User: What is the target, and where is its site?

Advisor: It is a DUF6894 domain-containing protein from Alphaproteobacteria, possibly a single domain of it. The site spans helix, strand and loop residues.

User: The binder is a nanobody, and I number each chain sequentially.

Target: MPRFFIDSDDGNLHVHDDEGQDFPDAESARRLATAMLPDMAREKVASGDPSTFLVQVRDEAGVTLYQGTLSFVGAWRDPAASA

Starting binder: EVQLLESGGGLVQPGGSLRLSCAASGFRIYIDDMSWVRQAPGKGPEWVSGINGNGGEPYYADSVQGRFTISRDNSKNTLYLQMNSLRAEDTAVYYCARHRITYDDDDFSLESIRSRGQGTLVTVSS

The predicted pose of the binder on its target:
């Protein structure tokens, strides 16, 4: 089975995958990587701060095959702010 | 670098409870499948409980089903094992272990362990 490497970044901790793991195909690795995005967001979005979550899938040659990004930006709507 | 640091072991009477912790660093605990493995004196290693990396579904060996509860706290990057109704036969060194994710039904095999900690001793004795 081919080997893929899954990196992740939640804006606070970057995890570079040096070990990799064997998957049936790149789509299987992509599904695992994409599933990490909601878990990272669950931990940080309640703070209300802007957050960007990134995952990527690399092959053995170091080529990025897939990248996923999830961003949160929230703002109060203040009707008096322009006053 | 990957590190797994177990704690929470100790001496407890039969019927008692303990909560083990495994502090992980160098990876996100919900990426790989995680498990607890124990080794009693003079015996080979025995898988106790596991939790899937994606989805967080718990699994238990028959010998501990209904008495032990595996869980994790992703914000603290920590795996837990709540052990209730402890018996003398539960006496062992308990290891936190990290597995590669597979698409087979038996992805918690001892052979799939990538890394484990130093262990924490649990002694159940009157």
């Amino acid at each position: 089975m081919p080997r893929f490497f899954i990196d992740s970044d939640d804006g606070n901790l970057h995890v570079h995958d040096d070990e990799g793991q064997d998957f049936p195909d790149a789509e299987s690795a992509r599904r695992l990587a994409t599933a990490m995005l909601p878990d990272m967001a669950r931990e940080k979005v309640a703070s209300g701060d802007p957050s960007t979550f990134l995952v990527q899938v690399r092959d053995e040659a170091g080529v990025t095959l897939y990248q996923g990004t999830l961003s949160f930006v929230g703002a109060w709507r203040d009707p008096a702010a322009s006053a | 670098e990957v590190q797994l640091l177990e704690s929470g072991g100790g001496l407890v009477q039969p019927g008692g409870s303990l909560r083990l912790s495994c502090a992980a660093s160098g990876f996100r605990i919900y990426i790989d499948d995680m498990s607890w493995v124990r080794q009693a004196p003079g015996k080979g290693p025995e898988w106790v409980s596991g939790i899937n990396g994606n989805g967080g579904e718990p699994y238990y060996a028959d010998s501990v089903q209904g008495r032990f509860t595996i869980s994790r706290d992703n914000s603290k990057n920590t795996l837990y094992l709540q052990m209730n109704s402890l018996r003398a036969e539960d006496t062992a060194v308990y290891y936190c272990a990290r597995h590669r994710i597979t698409y087979d039904d038996d992805d918690f095999s001892l052979e799939s362990i990538r890394s484990r900690g130093q262990g924490t001793l649990v002694t159940v004795s009157s």

What evidence do we have?

Advisor: All structures and binding outcomes here are computed, with no affinity measurements behind them. The starting binder has no reliably predicted pose.

User: Sort Y30R with I101Y into a bin: stronger, weaker or unchanged predicted binding.

Advisor: Stronger in the prediction, so this becomes the running best. A pose emerges, with R30 in CDR1 lying against target L32, A35 and M36 and forming a salt bridge with target D39. Arginine plausibly suits this helix because its hydrocarbon stem covers nonpolar residues while its tip meets the acid. Y101 in CDR3 rests on target Q21 and F23, so either substitution could be responsible.

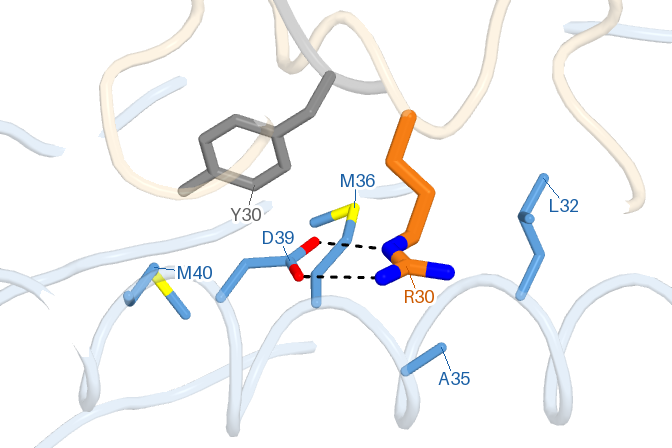
Y30R beside target L32, A35, M36 and D39, with the old side chain gray, the new orange and the target blue. In every panel, a dashed line is a polar contact in that particular model; the text counts only contacts that most of the models share.

User: How does I31F stack up against the running best?

Advisor: It is predicted to fall behind. I31 in CDR1 touches target Q21 and L32 and makes a backbone hydrogen bond to that glutamine. With phenylalanine there is no dependable pose, perhaps because the ring is too bulky.

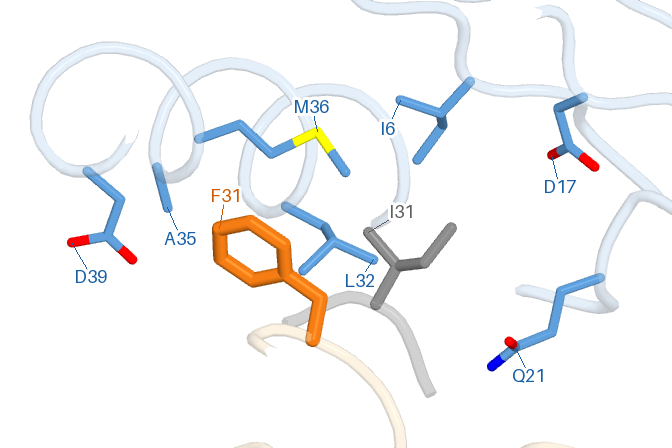
I31F near target I6, Q21, L32 and M36.

User: Is I31N with R100K expected to increase affinity?

Advisor: No, a decrease is expected, and the pose becomes uncertain. Asparagine puts a polar amide where isoleucine meets target L32, while lysine in CDR3 retains the positive charge that sits near target R3. Lost nonpolar contact is a plausible cause, though the two effects cannot be separated.

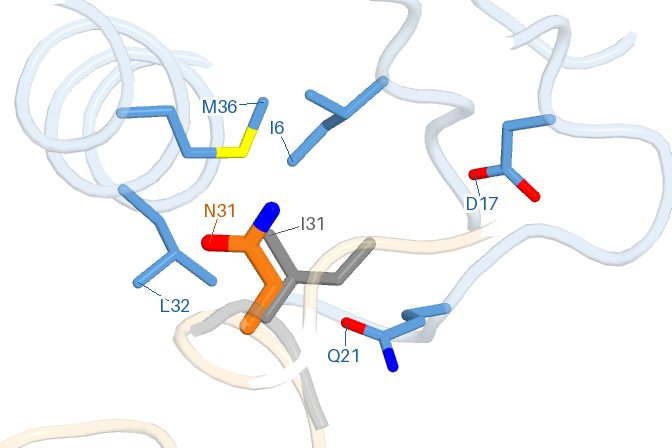
I31N laid onto the earlier pose, near target I6, Q21, L32 and M36.

User: Is the binder improved by D32Y with T102Y?

Advisor: It appears so in the prediction, and both carry forward. Position 32 in CDR1 gives up a hydrogen bond to target Q21 and keeps no consistent contact. Position 102 in CDR3, previously without a steady partner, now grazes target Q21, F23 and L32. Binder I31 also reaches target I6, so the rings may help indirectly by adjusting how the loops sit.

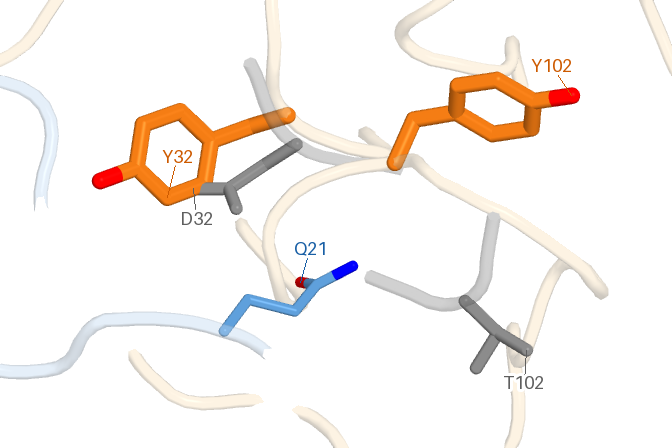
D32Y and T102Y with target Q21.

User: Would swapping this running best for its I31F variant improve our hit?

Advisor: No, a setback is predicted. Isoleucine nestles among target I6, L32 and M36, whereas phenylalanine trades I6 for D39 and the pose shifts. Binder R28 finds target S8, D10 and V15, but both R28 and R30 leave target M36, and binder D73 loses its salt bridge to target R42. The ring seems to fit this patch poorly.

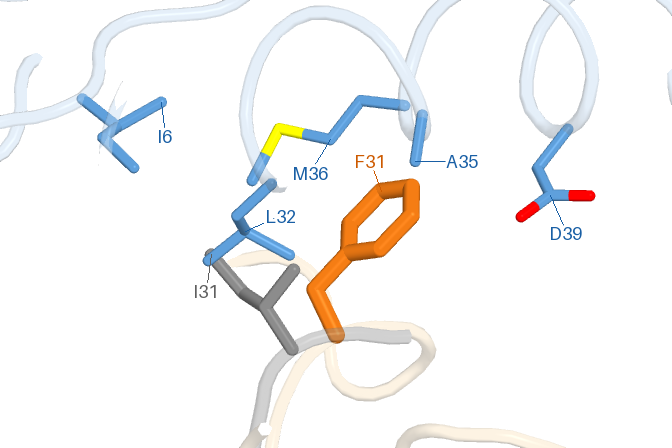
I31F among target I6, L32, M36 and D39.

User: Describe the predicted binding consequence of R28F or two.

Advisor: Steep decline. R28 in CDR1 lies against target M36, and with phenylalanine the binder cannot be placed reliably. Aromatic rings often suit methionine, so arginine's flexibility or charge may matter more here.

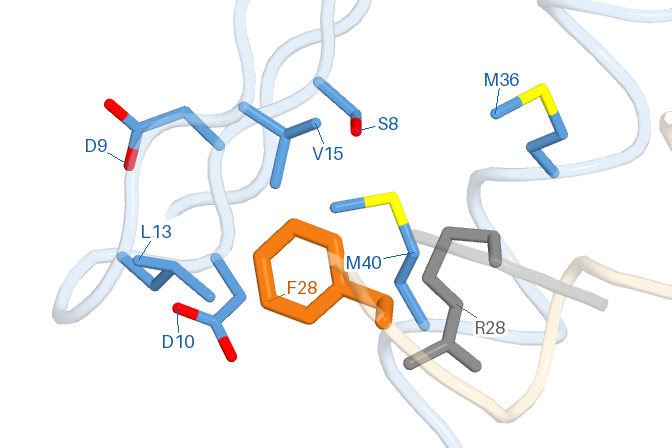
R28F near target S8, D10, V15 and M36.

User: Where does Y101K fall: stronger, weaker or no change?

Advisor: Essentially no predicted change, so Y101 stays. Tyrosine rests on target Q21, while lysine only brushes Q21 and D22. The ring itself apparently adds little.

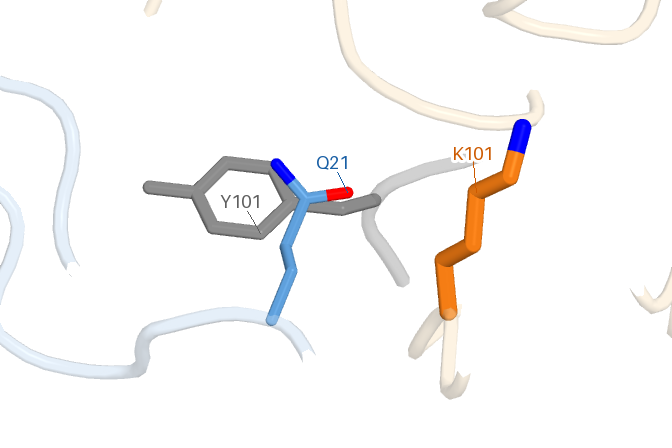
Y101K beside target Q21, with the old binder laid onto the new pose.

User: How does R30G with I31V compare with the running best?

Advisor: Behind it on predicted binding. Glycine gives up the packing on target A35 and M36 and the salt bridge to D39, which it now scarcely reaches. The shorter valine meets target M36 and D39 but loses I6 and L32. The pose shifts, with binder R28 moving from target M36 to S8 and D10. Together the smaller residues probably leave this surface poorly covered.

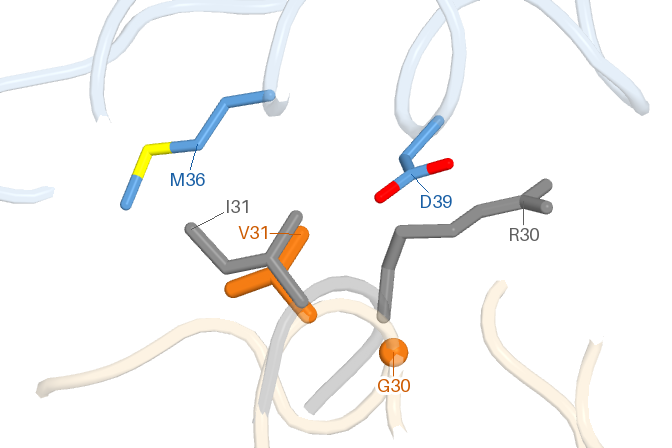
R30G and I31V near target M36 and D39, with the old binder laid onto the new pose.

User: Should we expect higher affinity from I31M with Y103D?

Advisor: No, little change is expected, and neither is kept. Methionine, nonpolar and flexible, preserves the contacts with target I6, L32 and M36 and adds a backbone hydrogen bond to Q21. Aspartate in CDR3 loses tyrosine's contacts with target M1, F23 and P24. Both substitutions may be tolerated, or a gain may offset a loss.

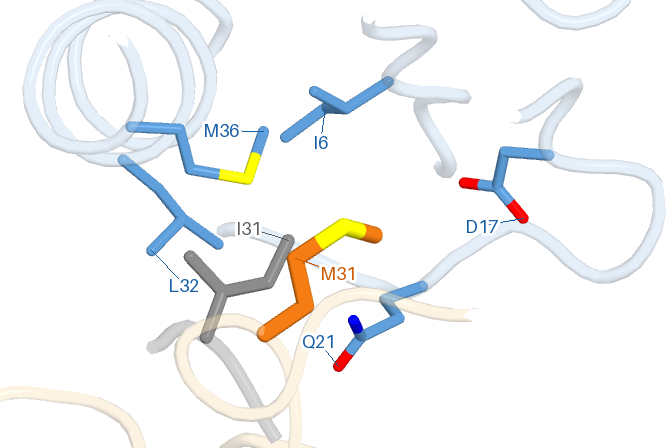
I31M among target I6, Q21, L32 and M36.

User: Does R30G with R100S improve the binder?

Advisor: It appears not; predicted binding worsens. Glycine loses target A35, M36 and D39, and serine loses a light touch on target Q21. Framework S75 also leaves target D39 and R42, although binder R28 gains polar contacts with target S8, D10 and L13. Both G30 designs fare worse, which suggests R30 matters without isolating it.

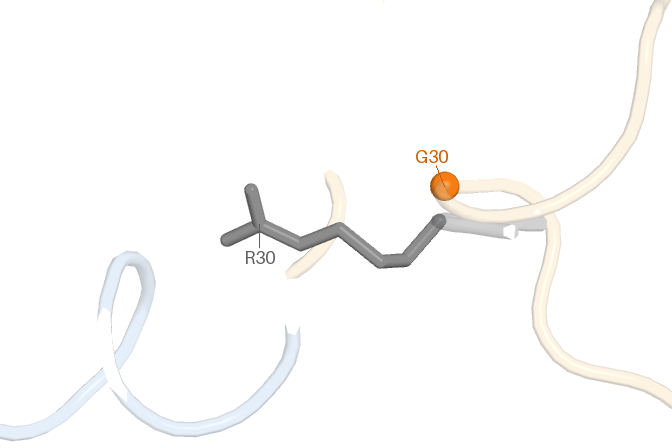
R30G, with the old binder laid onto the new pose and no target residue close enough to draw.

User: Would switching to I31Y give us a better hit?

Advisor: No, a large setback is predicted. Isoleucine's fit against target I6, L32 and M36 gives way to an unresolved pose. Tyrosine adds a hydroxyl to phenylalanine's bulk, probably a further burden on a compact nonpolar patch.

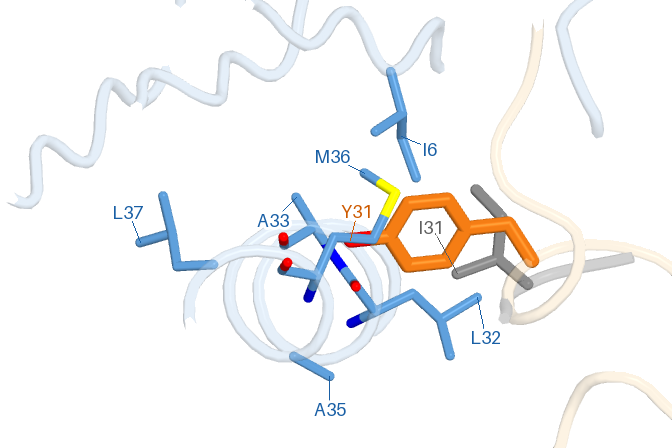
I31Y laid onto the earlier pose, near target I6, L32, A35 and M36.

User: What is predicted for binding with R98K and Y103L?

Advisor: Decline. Lysine at 98 in CDR3 keeps the salt bridge to target E19, but leucine loses target M1, F23 and P24, and binder S75 loses its hydrogen bond to target R42. The Y103D design sheds the same tyrosine contacts at no net cost, so their loss may not explain this result.

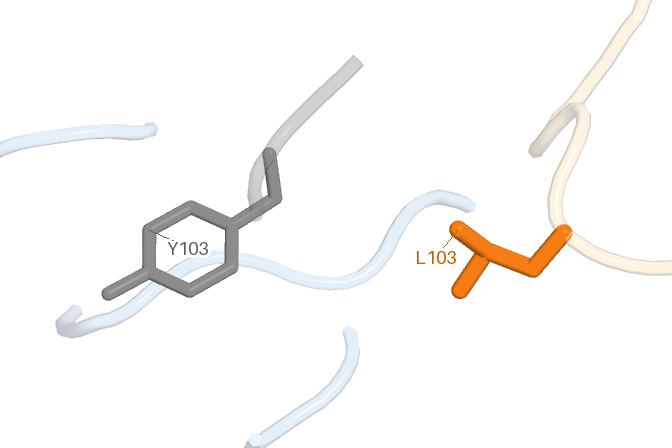
Y103L, with the old binder laid onto the new pose and no target residue near enough to show.

User: Is R28Y with R30Y a stronger binder, a weaker one, or unchanged?

Advisor: Weaker, by prediction. The arginines' contacts with target A35, M36 and D39 disappear in a different pose. Y28 hydrogen-bonds to the target backbone at S8, D9, D10 and L13, while Y30 bonds to target D10 and lies against M40, E43 and K44. Plentiful new contacts need not make a better design.

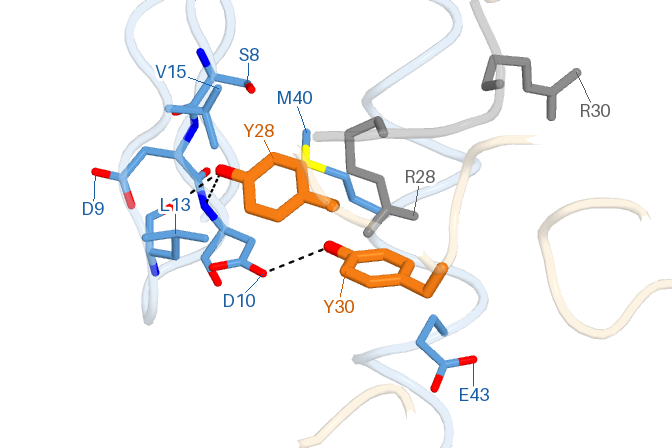
R28Y and R30Y near target S8, D10, L13, M40 and E43.

User: Where does R30Y with Y101H stand against the running best?

Advisor: Far behind in the prediction, with no trustworthy pose. Tyrosine cannot reproduce R30's salt bridge to target D39, and histidine replaces the ring resting on target Q21. Since position 101 tolerates lysine, losing R30 is the likelier cause, though that remains an inference.

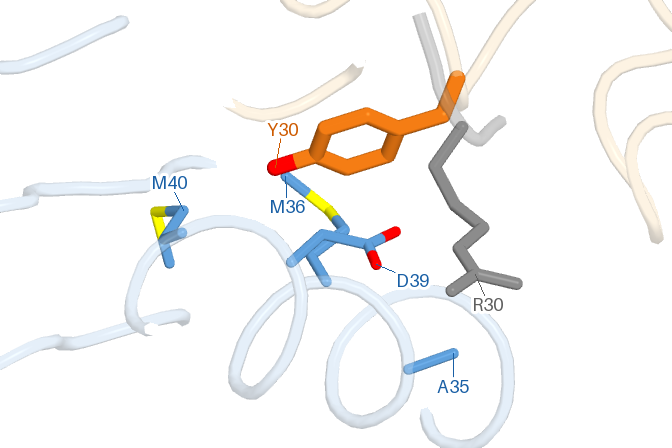
R30Y beside target A35, M36, D39 and M40.

User: Is Y101L expected to raise affinity?

Advisor: Yes, a large increase is expected, making this the running best. Where tyrosine rests on target Q21 alone, leucine touches both Q21 and F23 and makes a backbone hydrogen bond to Q21. Binder Y102 gains target M1 and P24. A compact nonpolar side chain may let CDR3 settle closer, outweighing the loss of binder D73's and S75's bonds to target R42 and of Y103's contact with target F23.

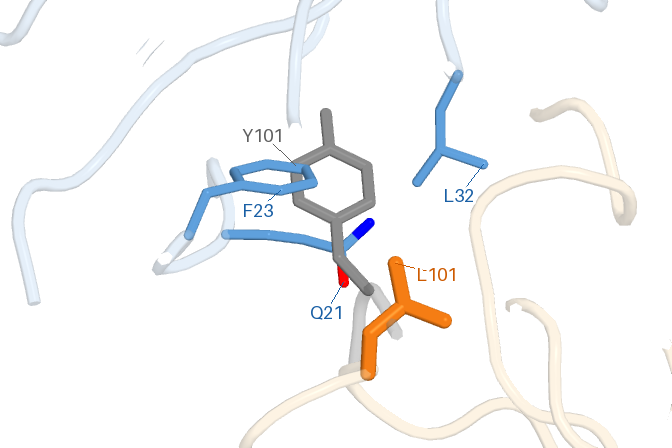
Y101L near target Q21, F23 and L32, with the old binder laid onto the new pose.

User: Is this binder improved by R28P?

Advisor: It appears not; predicted binding worsens sharply. Proline still touches target M36, and binder D73 regains its salt bridge to target R42, so the contacts do not explain the drop. Proline may constrain the CDR1 backbone unfavorably.

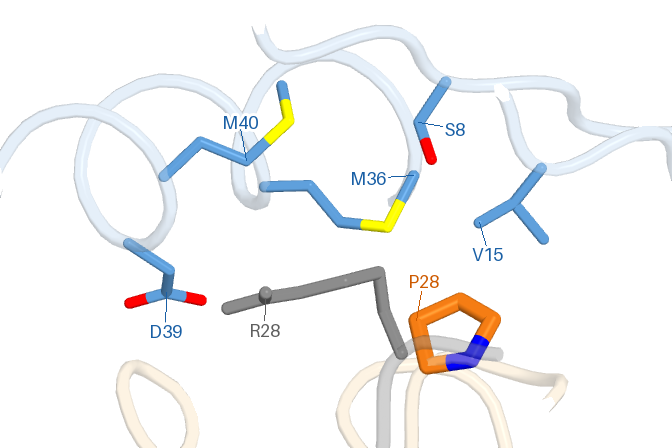
R28P near target S8, V15, M36 and D39.

User: Would adopting F27M with R100S improve our hit?

Advisor: No, a major setback is predicted. Position 27 in CDR1 skims target V15 either way. Serine removes the like-charge pairing with target R3 and grazes E19, but binder Y102 loses target M1, F23 and P24. The framework bonds to target R42 return, as does Y103's contact with target F23. This resembles a reversal of the L101 arrangement, though neither substitution can be singled out.

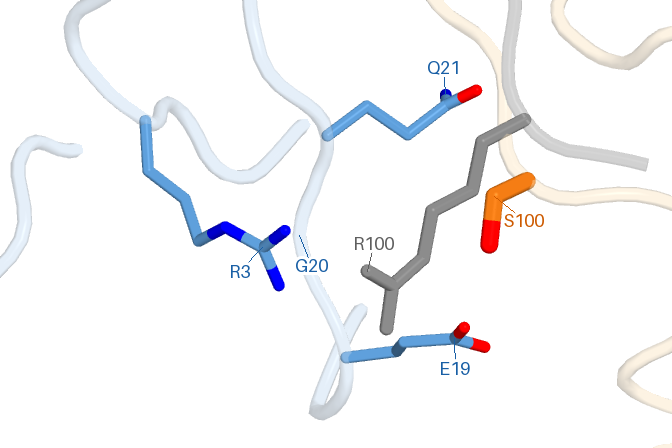
R100S beside target R3, E19, G20 and Q21.

User: Give a verdict on the predicted effect of R98K with Y102F.

Advisor: Decline. Lysine again preserves the salt bridge to target E19, while phenylalanine keeps target M1 but loses F23 and P24. Tyrosine's hydroxyl may help position the ring, but both K98 designs fare worse, so lysine could also be responsible.

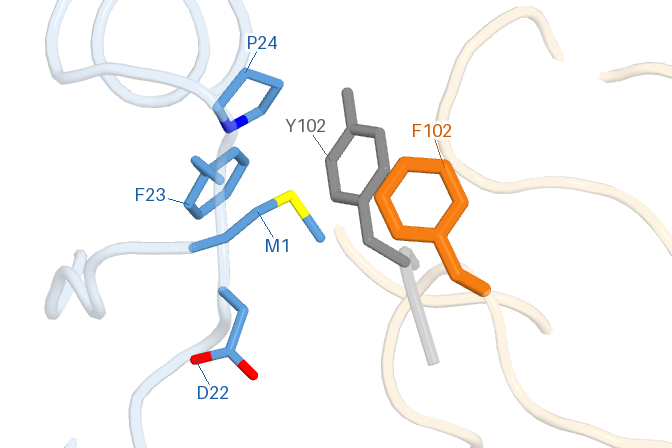
Y102F near target M1, D22, F23 and P24.

User: Which design is best overall?

Advisor: The one carrying Y30R, D32Y, I101L and T102Y relative to the start. Its predicted binding is far better, and its interface is modelled with confidence.

Final binder: EVQLLESGGGLVQPGGSLRLSCAASGFRIRIYDMSWVRQAPGKGPEWVSGINGNGGEPYYADSVQGRFTISRDNSKNTLYLQMNSLRAEDTAVYYCARHRLYYDDDDFSLESIRSRGQGTLVTVSS

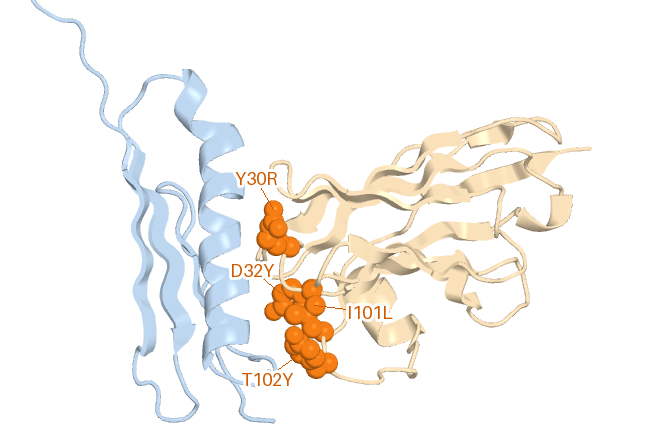
The final complex, with the target pale blue, the binder pale orange and side chains that differ from the start as orange spheres.

User: What does this target want from a binder?

Advisor: In CDR1, the predictions favor arginine at 28 against target M36, and arginine at 30 to cover the helix and pair with target D39. Position 31 suits a medium-sized nonpolar side chain against target I6, L32 and M36: isoleucine, or possibly methionine.

In CDR3, they favor leucine at 101 against target Q21 and F23, and tyrosine at 102 over target M1, F23 and P24. Target Q21 links the two loops, taking backbone hydrogen bonds from binder I31 and L101 and touching Y32. Around this core, binder R98 and framework R116 pair with target E19, and S75 rests on target D39 and R42.

The predictions disfavor aromatic rings at binder 28 or 31, and proline at 28. Paired substitutions also argue, less directly, against asparagine at 31 and against replacing R30, R98 or R100, even though R100 sits near a like charge.